Client: Which surface of the target does this nanobody cover? The target is the coiled-coil domain-containing exocyst component Sec3, from Pentapetalae.

Target: MKYSYVMGIGEAEAFSERLKRELQALEAANVHAILETEPIVEEVLRGLDTAMNCVDDMEEWLGIFNVKLRHMREDLQSIETRNNKLEMQSVNNKSLIEELDKLLERLNIPAEYSAILTGGSFDEASMVKAIEACEWLSGALCGLVVPNLDPIFANMRAVKEKKGELEILKVSFVQRASEFLTNYFASLVDFMLNDKSYFSRV

Starting nanobody: QVQLVESGGGLVQAGGSLRLSCAASGSTSDIVNMGWYRQAPGKERELVAAINIDSGSTYYADSVKGRFTISRDNAKNTVYLQMNSLKPEDTAVYYCAALLRGSSSVYWGQGTQVTVSS

Predicted starting complex, target first:
């Protein structure tokens, strides 16, 4: 900006005083602007402190959450391992039950053999059937003796009970057969002793 | 169809005696044999004695011959096991069993405990 006039001495002093008042006004305006800015800066600093505290709280929470997630993962792995073990045990138990059922079915005495062993007569036709029943019973009892019987099954209650059942069947028949034979031989001896013509060679 | 009830078990000193009873009820006319089994812990169930209901013929395991006597009531509904000269190895649960004519299975009692102390 060009000055277009020459200043007199009194005009120079008035101009200087006017410049001093303008400089004082600008300095006051600068101080006011700084004072107005300070509350805004303080508000921003408080906001940053609050944000930093929230981040610290979040870091702590995330740490706790990570620990809980790790424990949950470990628990799930443990549950999976136990479940797999229980499934294998269930399959093995079903296989053993199936094999036991087959064994017990093989040891079921046919009804015709049971009737002969417990109450049959000792006539000629019944003796053939009785021999067949005895052969079956002997084979069944032999199959219940080690080494023919898996030791796992030997201790099972159902196998022990079946063995006991077959044993009393054997005892029942042997008692009846022994009584029959004893009476038969006693009869035969009495017949031979009473037929004196046989000993006379006539 | 047949129910078996044992009685007479208990605790006795070695050398003592006990008498077991087994009462049969239900369809008892088809019973052809009755017997006593015993089972000690960790051992197999063993046929100890048996009696044929019609003939009265008896059977005894070798371990009890001369010491035990099986007998029957005249009505043939009850059998007895007289156990004399008891030994600690006779300690077991004793089971009554009944074999029916034509049956493929045996009826069992609930069992009675016999304990012989030394």
């Amino acid at each position: 900006m060009k000055y277009s006039y020459v200043m007199g001495i009194g005009e120079a002093e008035a101009f200087s005083e006017r410049l001093k008042r303008e400089l004082q006004a600008l300095e006051a305006a600068n101080v006011h602007a700084i004072l107005e800015t300070e509350p805004i800066v303080e508000e921003v600093l408080r906001g940053l402190d609050t944000a930093m505290n929230c981040v610290d709280d979040m870091e702590e929470w995330l740490g706790i959450f990570n620990v809980k997630l790790r424990h949950m993962r470990e628990d799930l792995q443990s549950i999976e391992t136990r479940n797999n073990k229980l499934e294998m045990q269930s399959v093995n138990n079903k296989s053993l039950i199936e094999e036991l059922d087959k064994l017990l079915e093989r040891l079921n005495i046919p009804a015709e053999y049971s009737a002969i062993l417990t109450g049959g007569s000792f006539d000629e036709a019944s003796m053939v059937k009785a021999i067949e029943a005895c052969e079956w019973l002997s084979g069944a009892l032999c199959g219940l003796v080690v080494p023919n019987l898996d030791p796992i099954f030997a201790n099972m209650r159902a196998v022990k009970e079946k063995k006991g059942e077959l044993e009393i069947l054997k005892v029942s028949f042997v008692q009846r057969a022994s009584e029959f034979l004893t009476n038969y031989f006693a009869s035969l001896v009495d017949f031979m002793l009473n037929d004196k013509s046989y000993f006379s060679r006539v | 169809q047949v129910q078996l009830v044992e009685s007479g078990g208990g605790l006795v000193q070695a050398g003592g005696s006990l008498r077991l009873s087994c009462a049969a009820s239900g369809s008892t006319s088809d019973i052809v044999n009755m017997g006593w089994y015993r089972q000690a812990p960790g051992k197999e169930r063993e046929l100890v004695a048996a009696i044929n209901i019609d003939s009265g013929s008896t059977y005894y395991a070798d371990s009890v011959k001369g010491r035990f006597t099986i007998s029957r009531d005249n009505a043939k509904n009850t059998v007895y096991l007289q156990m004399n000269s008891l030994k600690p190895e006779d300690t077991a649960v004793y089971y009554c069993a009944a074999l029916l004519r034509g049956s493929s299975s045996v009826y069992w009692g609930q069992g009675t405990q016999v304990t012989v102390s030394s």

Consultant: A largely helical face, comprising the target's S114 to T118 and K163 to E179, where hydrophobic I168, L169 and V171 lie among polar residues. Every structure and outcome here is computed, not measured. Numbering is sequential along each chain, and mutations are always the binder's.

Client: The first trial is N33H+N52D+S103N. N33 in CDR1 hydrogen-bonds to the target's S172 and Q175, N52 in CDR2 grazes Q175, and S103 in CDR3 bonds to S114 through its backbone. Would switching improve our predicted hit?

Consultant: No, a large setback, with no reliable pose. Histidine may not reproduce asparagine's bonds, but any of these mutations could be responsible.

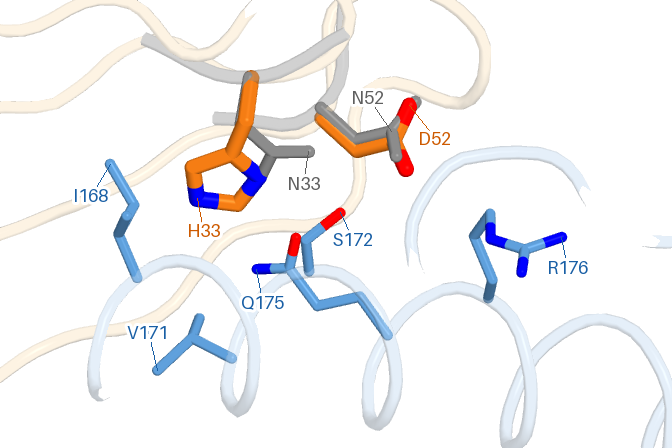
N33H+N52D near the target's S172, Q175 and R176, with old side chains gray, new ones orange and target residues blue. In every panel, a dashed line is a polar contact in that particular model; some don't hold up in repeat predictions, and the text doesn't count them.

Client: CDR3's S104 lightly touches the target's I109, S114, K162 and E165. Does S104G make the binder less effective?

Consultant: No, it is predicted to be more effective and becomes the running best. The binder's G102 gains a backbone-to-backbone bond with the target's A115, and its R45 no longer sits near the target's like-charged R157. Glycine probably lets the loop settle closer.

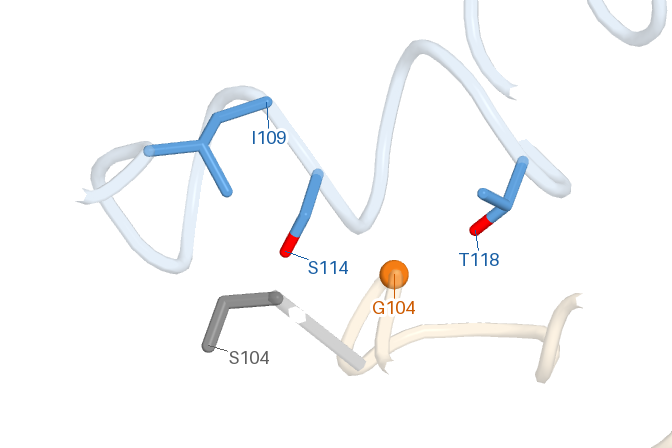
S104G with the target's I109, S114 and T118.

Client: G35 skims the target's I168, S57 bonds to Q175 and E179, and T58 grazes Q175. Your call on G35D+S57K+T58D: keep, cut or indifferent?

Consultant: Cut; predicted binding worsens. K57 loses serine's bonds, and the binder's Y37 and Y59 lose their hold on the target's G164 and V171. Aspartate beside hydrophobic I168 may contribute.

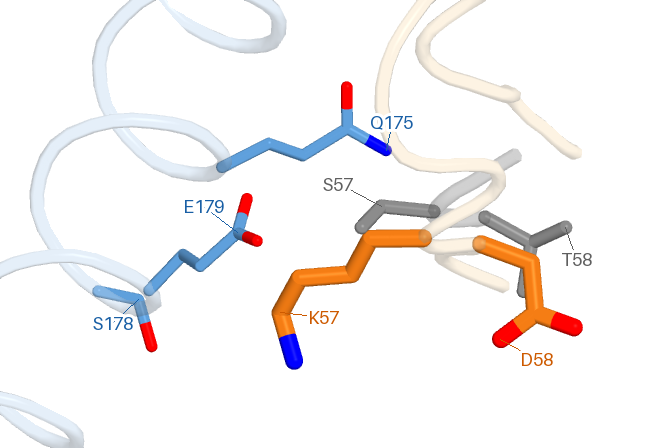
S57K+T58D with the target's Q175, S178 and E179.

Client: Y59 rests on the target's V171, G102's backbone bonds to S114, A115 and T118, and V106 lies against E165. Does Y59T+G102N+V106K disrupt association?

Consultant: Yes, severely in the prediction, which finds no dependable placement. Threonine may be too short to cover V171, though its effect isn't isolated.

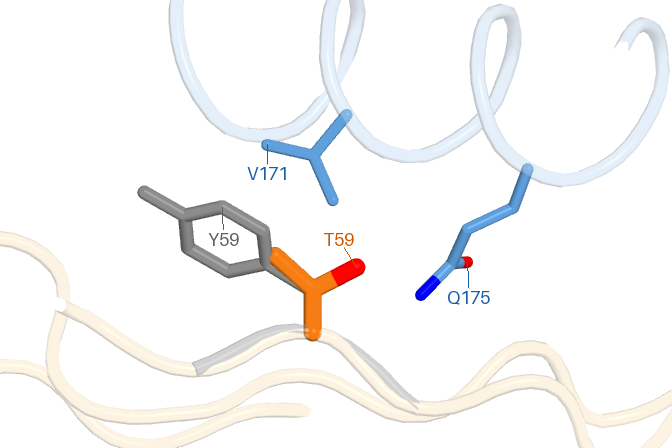
Y59T overlaid on the earlier pose, near the target's V171 and Q175.

Client: N33 bonds to the target's S172 and Q175, N52 brushes Q175 and R176, and S55 bonds to E179. Would N33K+N52H+S55R improve on the running best?

Consultant: No, a major predicted setback, without a trustworthy complex. Added positive charge near the target's R176, or lost hydrogen bonds, could explain it.

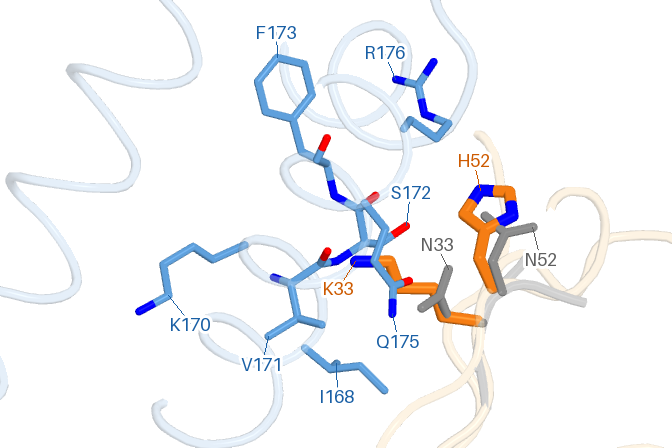
N33K+N52H overlaid on the earlier pose, near the target's S172, Q175 and R176.

Client: In CDR3, L99 nestles against the target's I168 and L169, R101 grazes T118, and G102 makes its backbone bonds. Is L99M+R101S+G102V less effective?

Consultant: Yes, far less by prediction, and its position is uncertain. Branched valine might distort the loop, or methionine might fit less snugly than leucine.

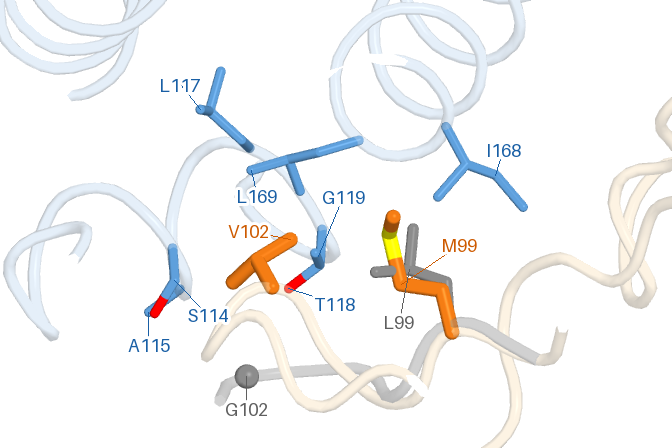
L99M+G102V overlaid on the earlier pose, near the target's S114, T118, I168 and L169.

Client: N52S+L99M+R101H alters that same leucine, plus light contacts with the target's Q175 and T118. Keep, cut or indifferent?

Consultant: Cut; predicted binding falls sharply, with no convincing pose. L99M recurs, which makes it a suspect, but R101 also changes both times.

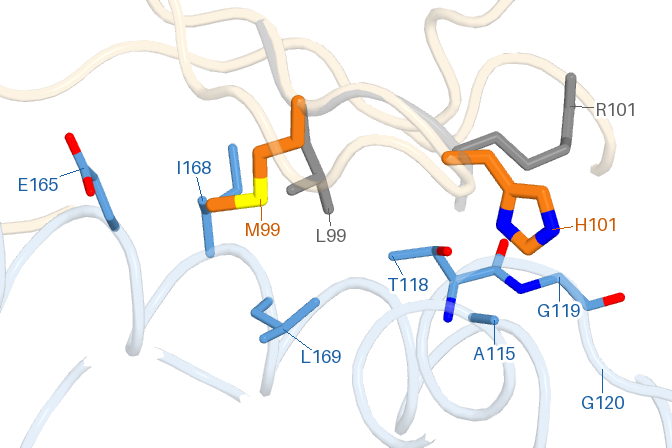
L99M+R101H overlaid on the earlier pose, near the target's T118, I168 and L169.

Client: S55 in CDR2 bonds to the target's E179, S105 has no steady contact, and V106 leans on E165. Does S55F+S105H+V106A disrupt association?

Consultant: No, predicted association is promoted, and this becomes the running best. F55 lies across the target's Q175, R176 and E179, while A106 adds a backbone bond to E165, which H105 grazes. The ring plausibly covers those long side chains' carbon portions, offsetting lost bonds to E179, but the credit can't be divided.

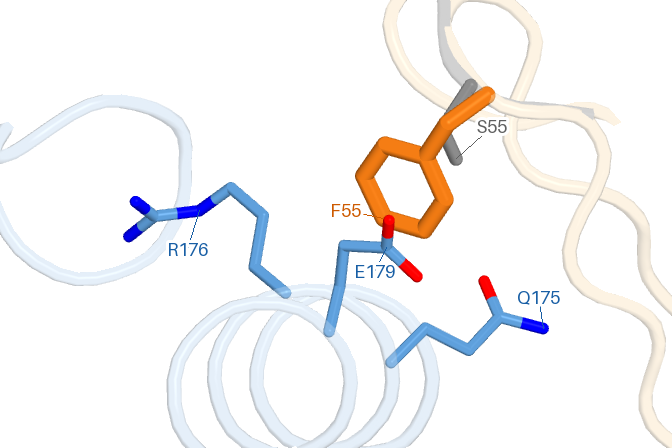
S55F with the target's Q175, R176 and E179.

Client: N33 bonds to the target's S172 and Q175, S103 to S114, and A106 to E165. Would N33F+S103G+A106V improve our hit?

Consultant: No, a large predicted setback, with no credible pose. Earlier designs accommodate V106, so I suspect the others more; phenylalanine cannot make asparagine's side-chain bonds.

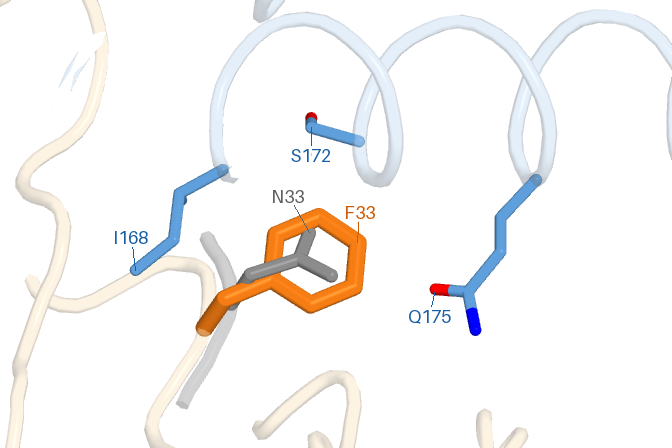
N33F with the target's I168, S172 and Q175.

Client: A50 in CDR2 skims the target's V171, L99 sits on I168 and L169, and G104 grazes S114 and T118. Does A50L+L99V+G104S make the binder less effective?

Consultant: Yes, much less in the prediction, with no settled placement. It reverses the helpful glycine mutation and shortens L99; either could hurt, as could A50L.

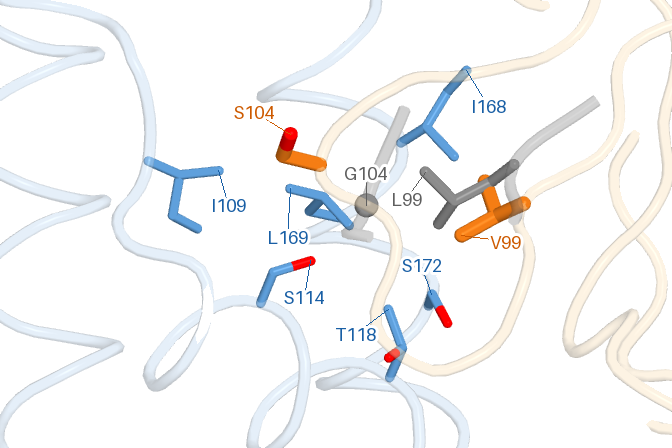
L99V+G104S with the target's S114, T118, I168 and L169.

Client: N33 bonds to the target's S172 and Q175, Y59 covers V171, and G102 holds S114, A115 and T118. Your call on N33L+Y59L+G102N?

Consultant: Cut; predicted binding is far worse and the pose unreliable. Leucine approximates asparagine's size without its polarity, a possible cause among several.

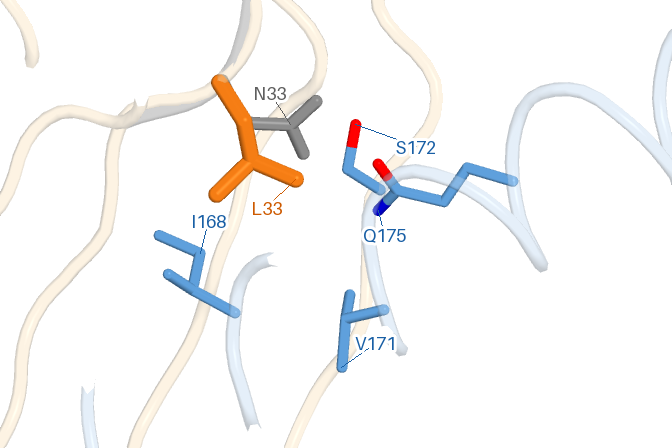
N33L overlaid on the earlier pose, near the target's I168, S172 and Q175.

Client: N33 has those same bonds, G35 skims the target's I168, and N52 brushes Q175 and R176. Does N33T+G35I+N52D disrupt association?

Consultant: Yes, greatly, by prediction. T33 keeps the bond to the target's S172 but loses Q175. I35 presses on I168, yet the binder's Y37 loses its bonds to the target's G164 and I168 backbones, perhaps displaced by the added bulk.

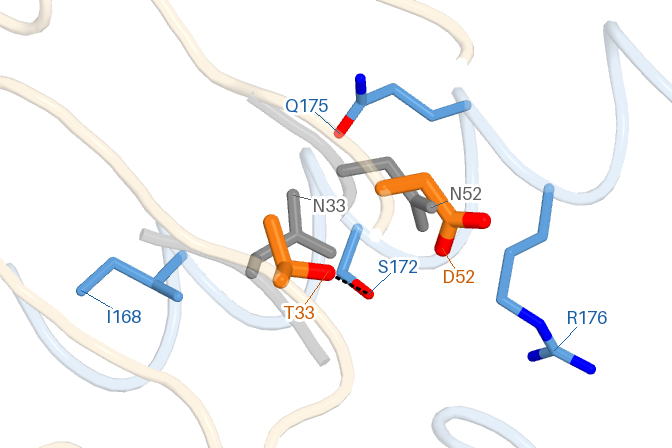
N33T+N52D with the target's I168, S172, Q175 and R176.

Client: Y59 covers the target's V171, while L100 grazes T118 and R101 rests against it. Would Y59N+L100I+R101S improve on the running best?

Consultant: No, a large predicted setback. N59 meets the target's Q175 instead of V171, and S101 only brushes T118. The binder's N33 and Y37 lose bonds to the target's S172 and G164, suggesting the whole interface shifts.

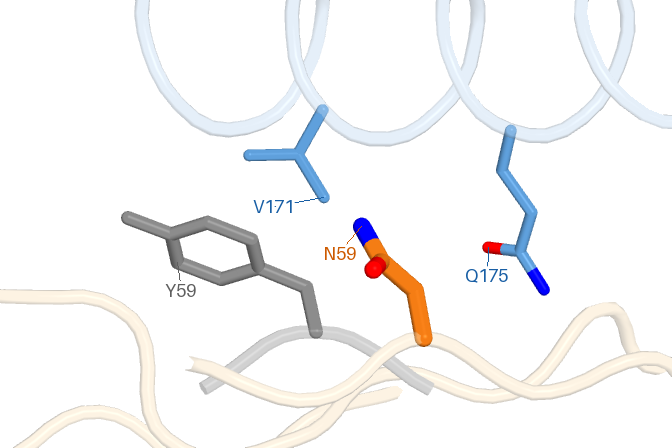
Y59N with the target's V171 and Q175.

Client: L99 lies against the target's I168 and L169. Does L99V alone make the binder less effective?

Consultant: Yes, far less by prediction, with no reliable pose. Valine is hydrophobic too, so leucine's reach and shape probably matter. That would also fit the methionine results.

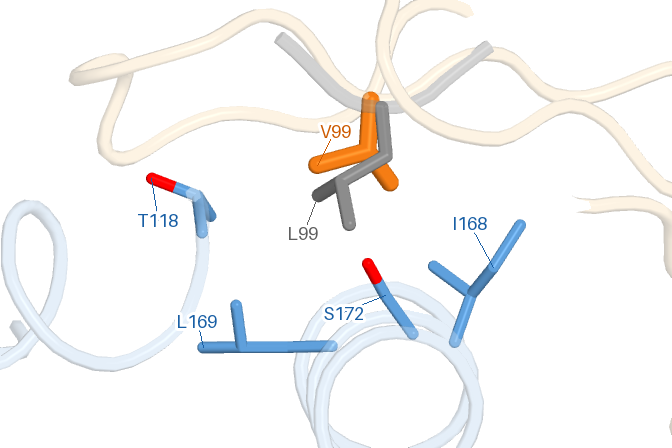
L99V overlaid on the earlier pose, near the target's I168 and L169.

Client: A50 skims the target's V171 and Q175, CDR3's A97 grazes I168, and G102's backbone bonds to S114, A115 and T118. Keep, cut or indifferent on A50I+A97P+G102D?

Consultant: Keep; predicted binding improves. I50 packs against the target's I168 and V171, P97 joins it on I168, and the binder's Y37 gains a bond to the target's E167. Fuller hydrophobic coverage may explain the gain, though no mutation is isolated. D102 retains the backbone bonds, so glycine isn't essential there; the contacts don't explain why the asparagine and valine variants fare differently.

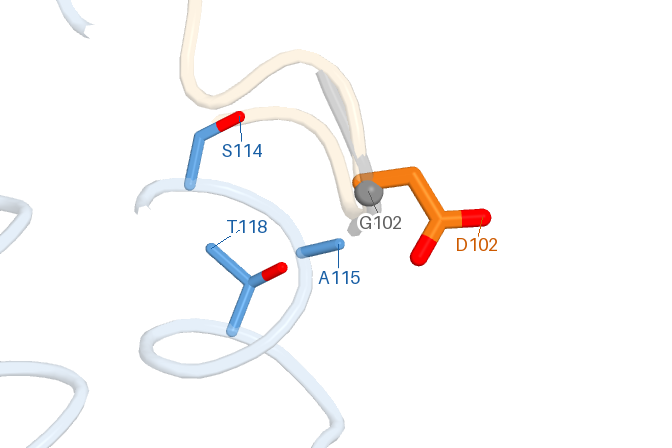
G102D with the target's S114, A115 and T118.

Client: Which design is best overall?

Consultant: That one, carrying A50I+S55F+A97P+G102D+S104G+S105H+V106A. It has a confidently modelled interface and is predicted to bind far better than the start.

Final nanobody: QVQLVESGGGLVQAGGSLRLSCAASGSTSDIVNMGWYRQAPGKERELVAIINIDFGSTYYADSVKGRFTISRDNAKNTVYLQMNSLKPEDTAVYYCPALLRDSGHAYWGQGTQVTVSS

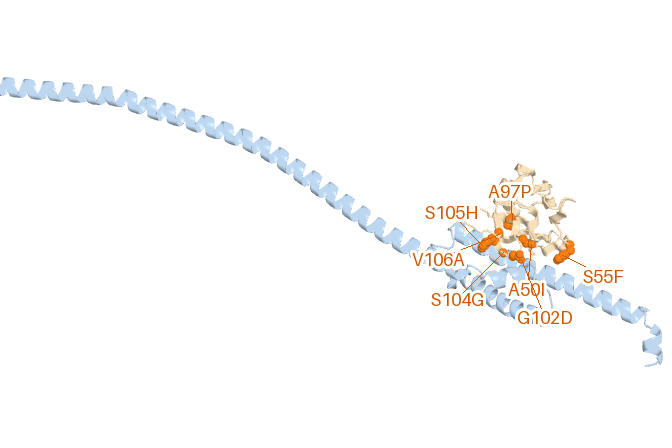
The whole final complex, with the target pale blue, the binder pale orange and side chains differing from the start as orange spheres.

Client: So what does this target want?

Consultant: The predictions favor hydrophobic cover for its I168, L169 and V171, supplied by the binder's L99, I50, P97 and Y59. Leucine at 99 has the most direct support.

Around that patch, they favor the binder's N33 bonding to the target's S172 and Q175, an aromatic ring at 55 over Q175, R176 and E179, and small S57 beside Q175. The binder's framework contributes too: Y37 bonds to the target's G164 and E167, and E44 forms a salt bridge with K163. CDR3 grips the target's S114, A115, T118 and E165 through its backbone at 102, 103 and 106, apparently helped by glycine at 104.

They argue against shortening L99 and, more tentatively because those mutations come in groups, against replacing N33, N52, Y59 or R101, or adding bulk or charge at 35.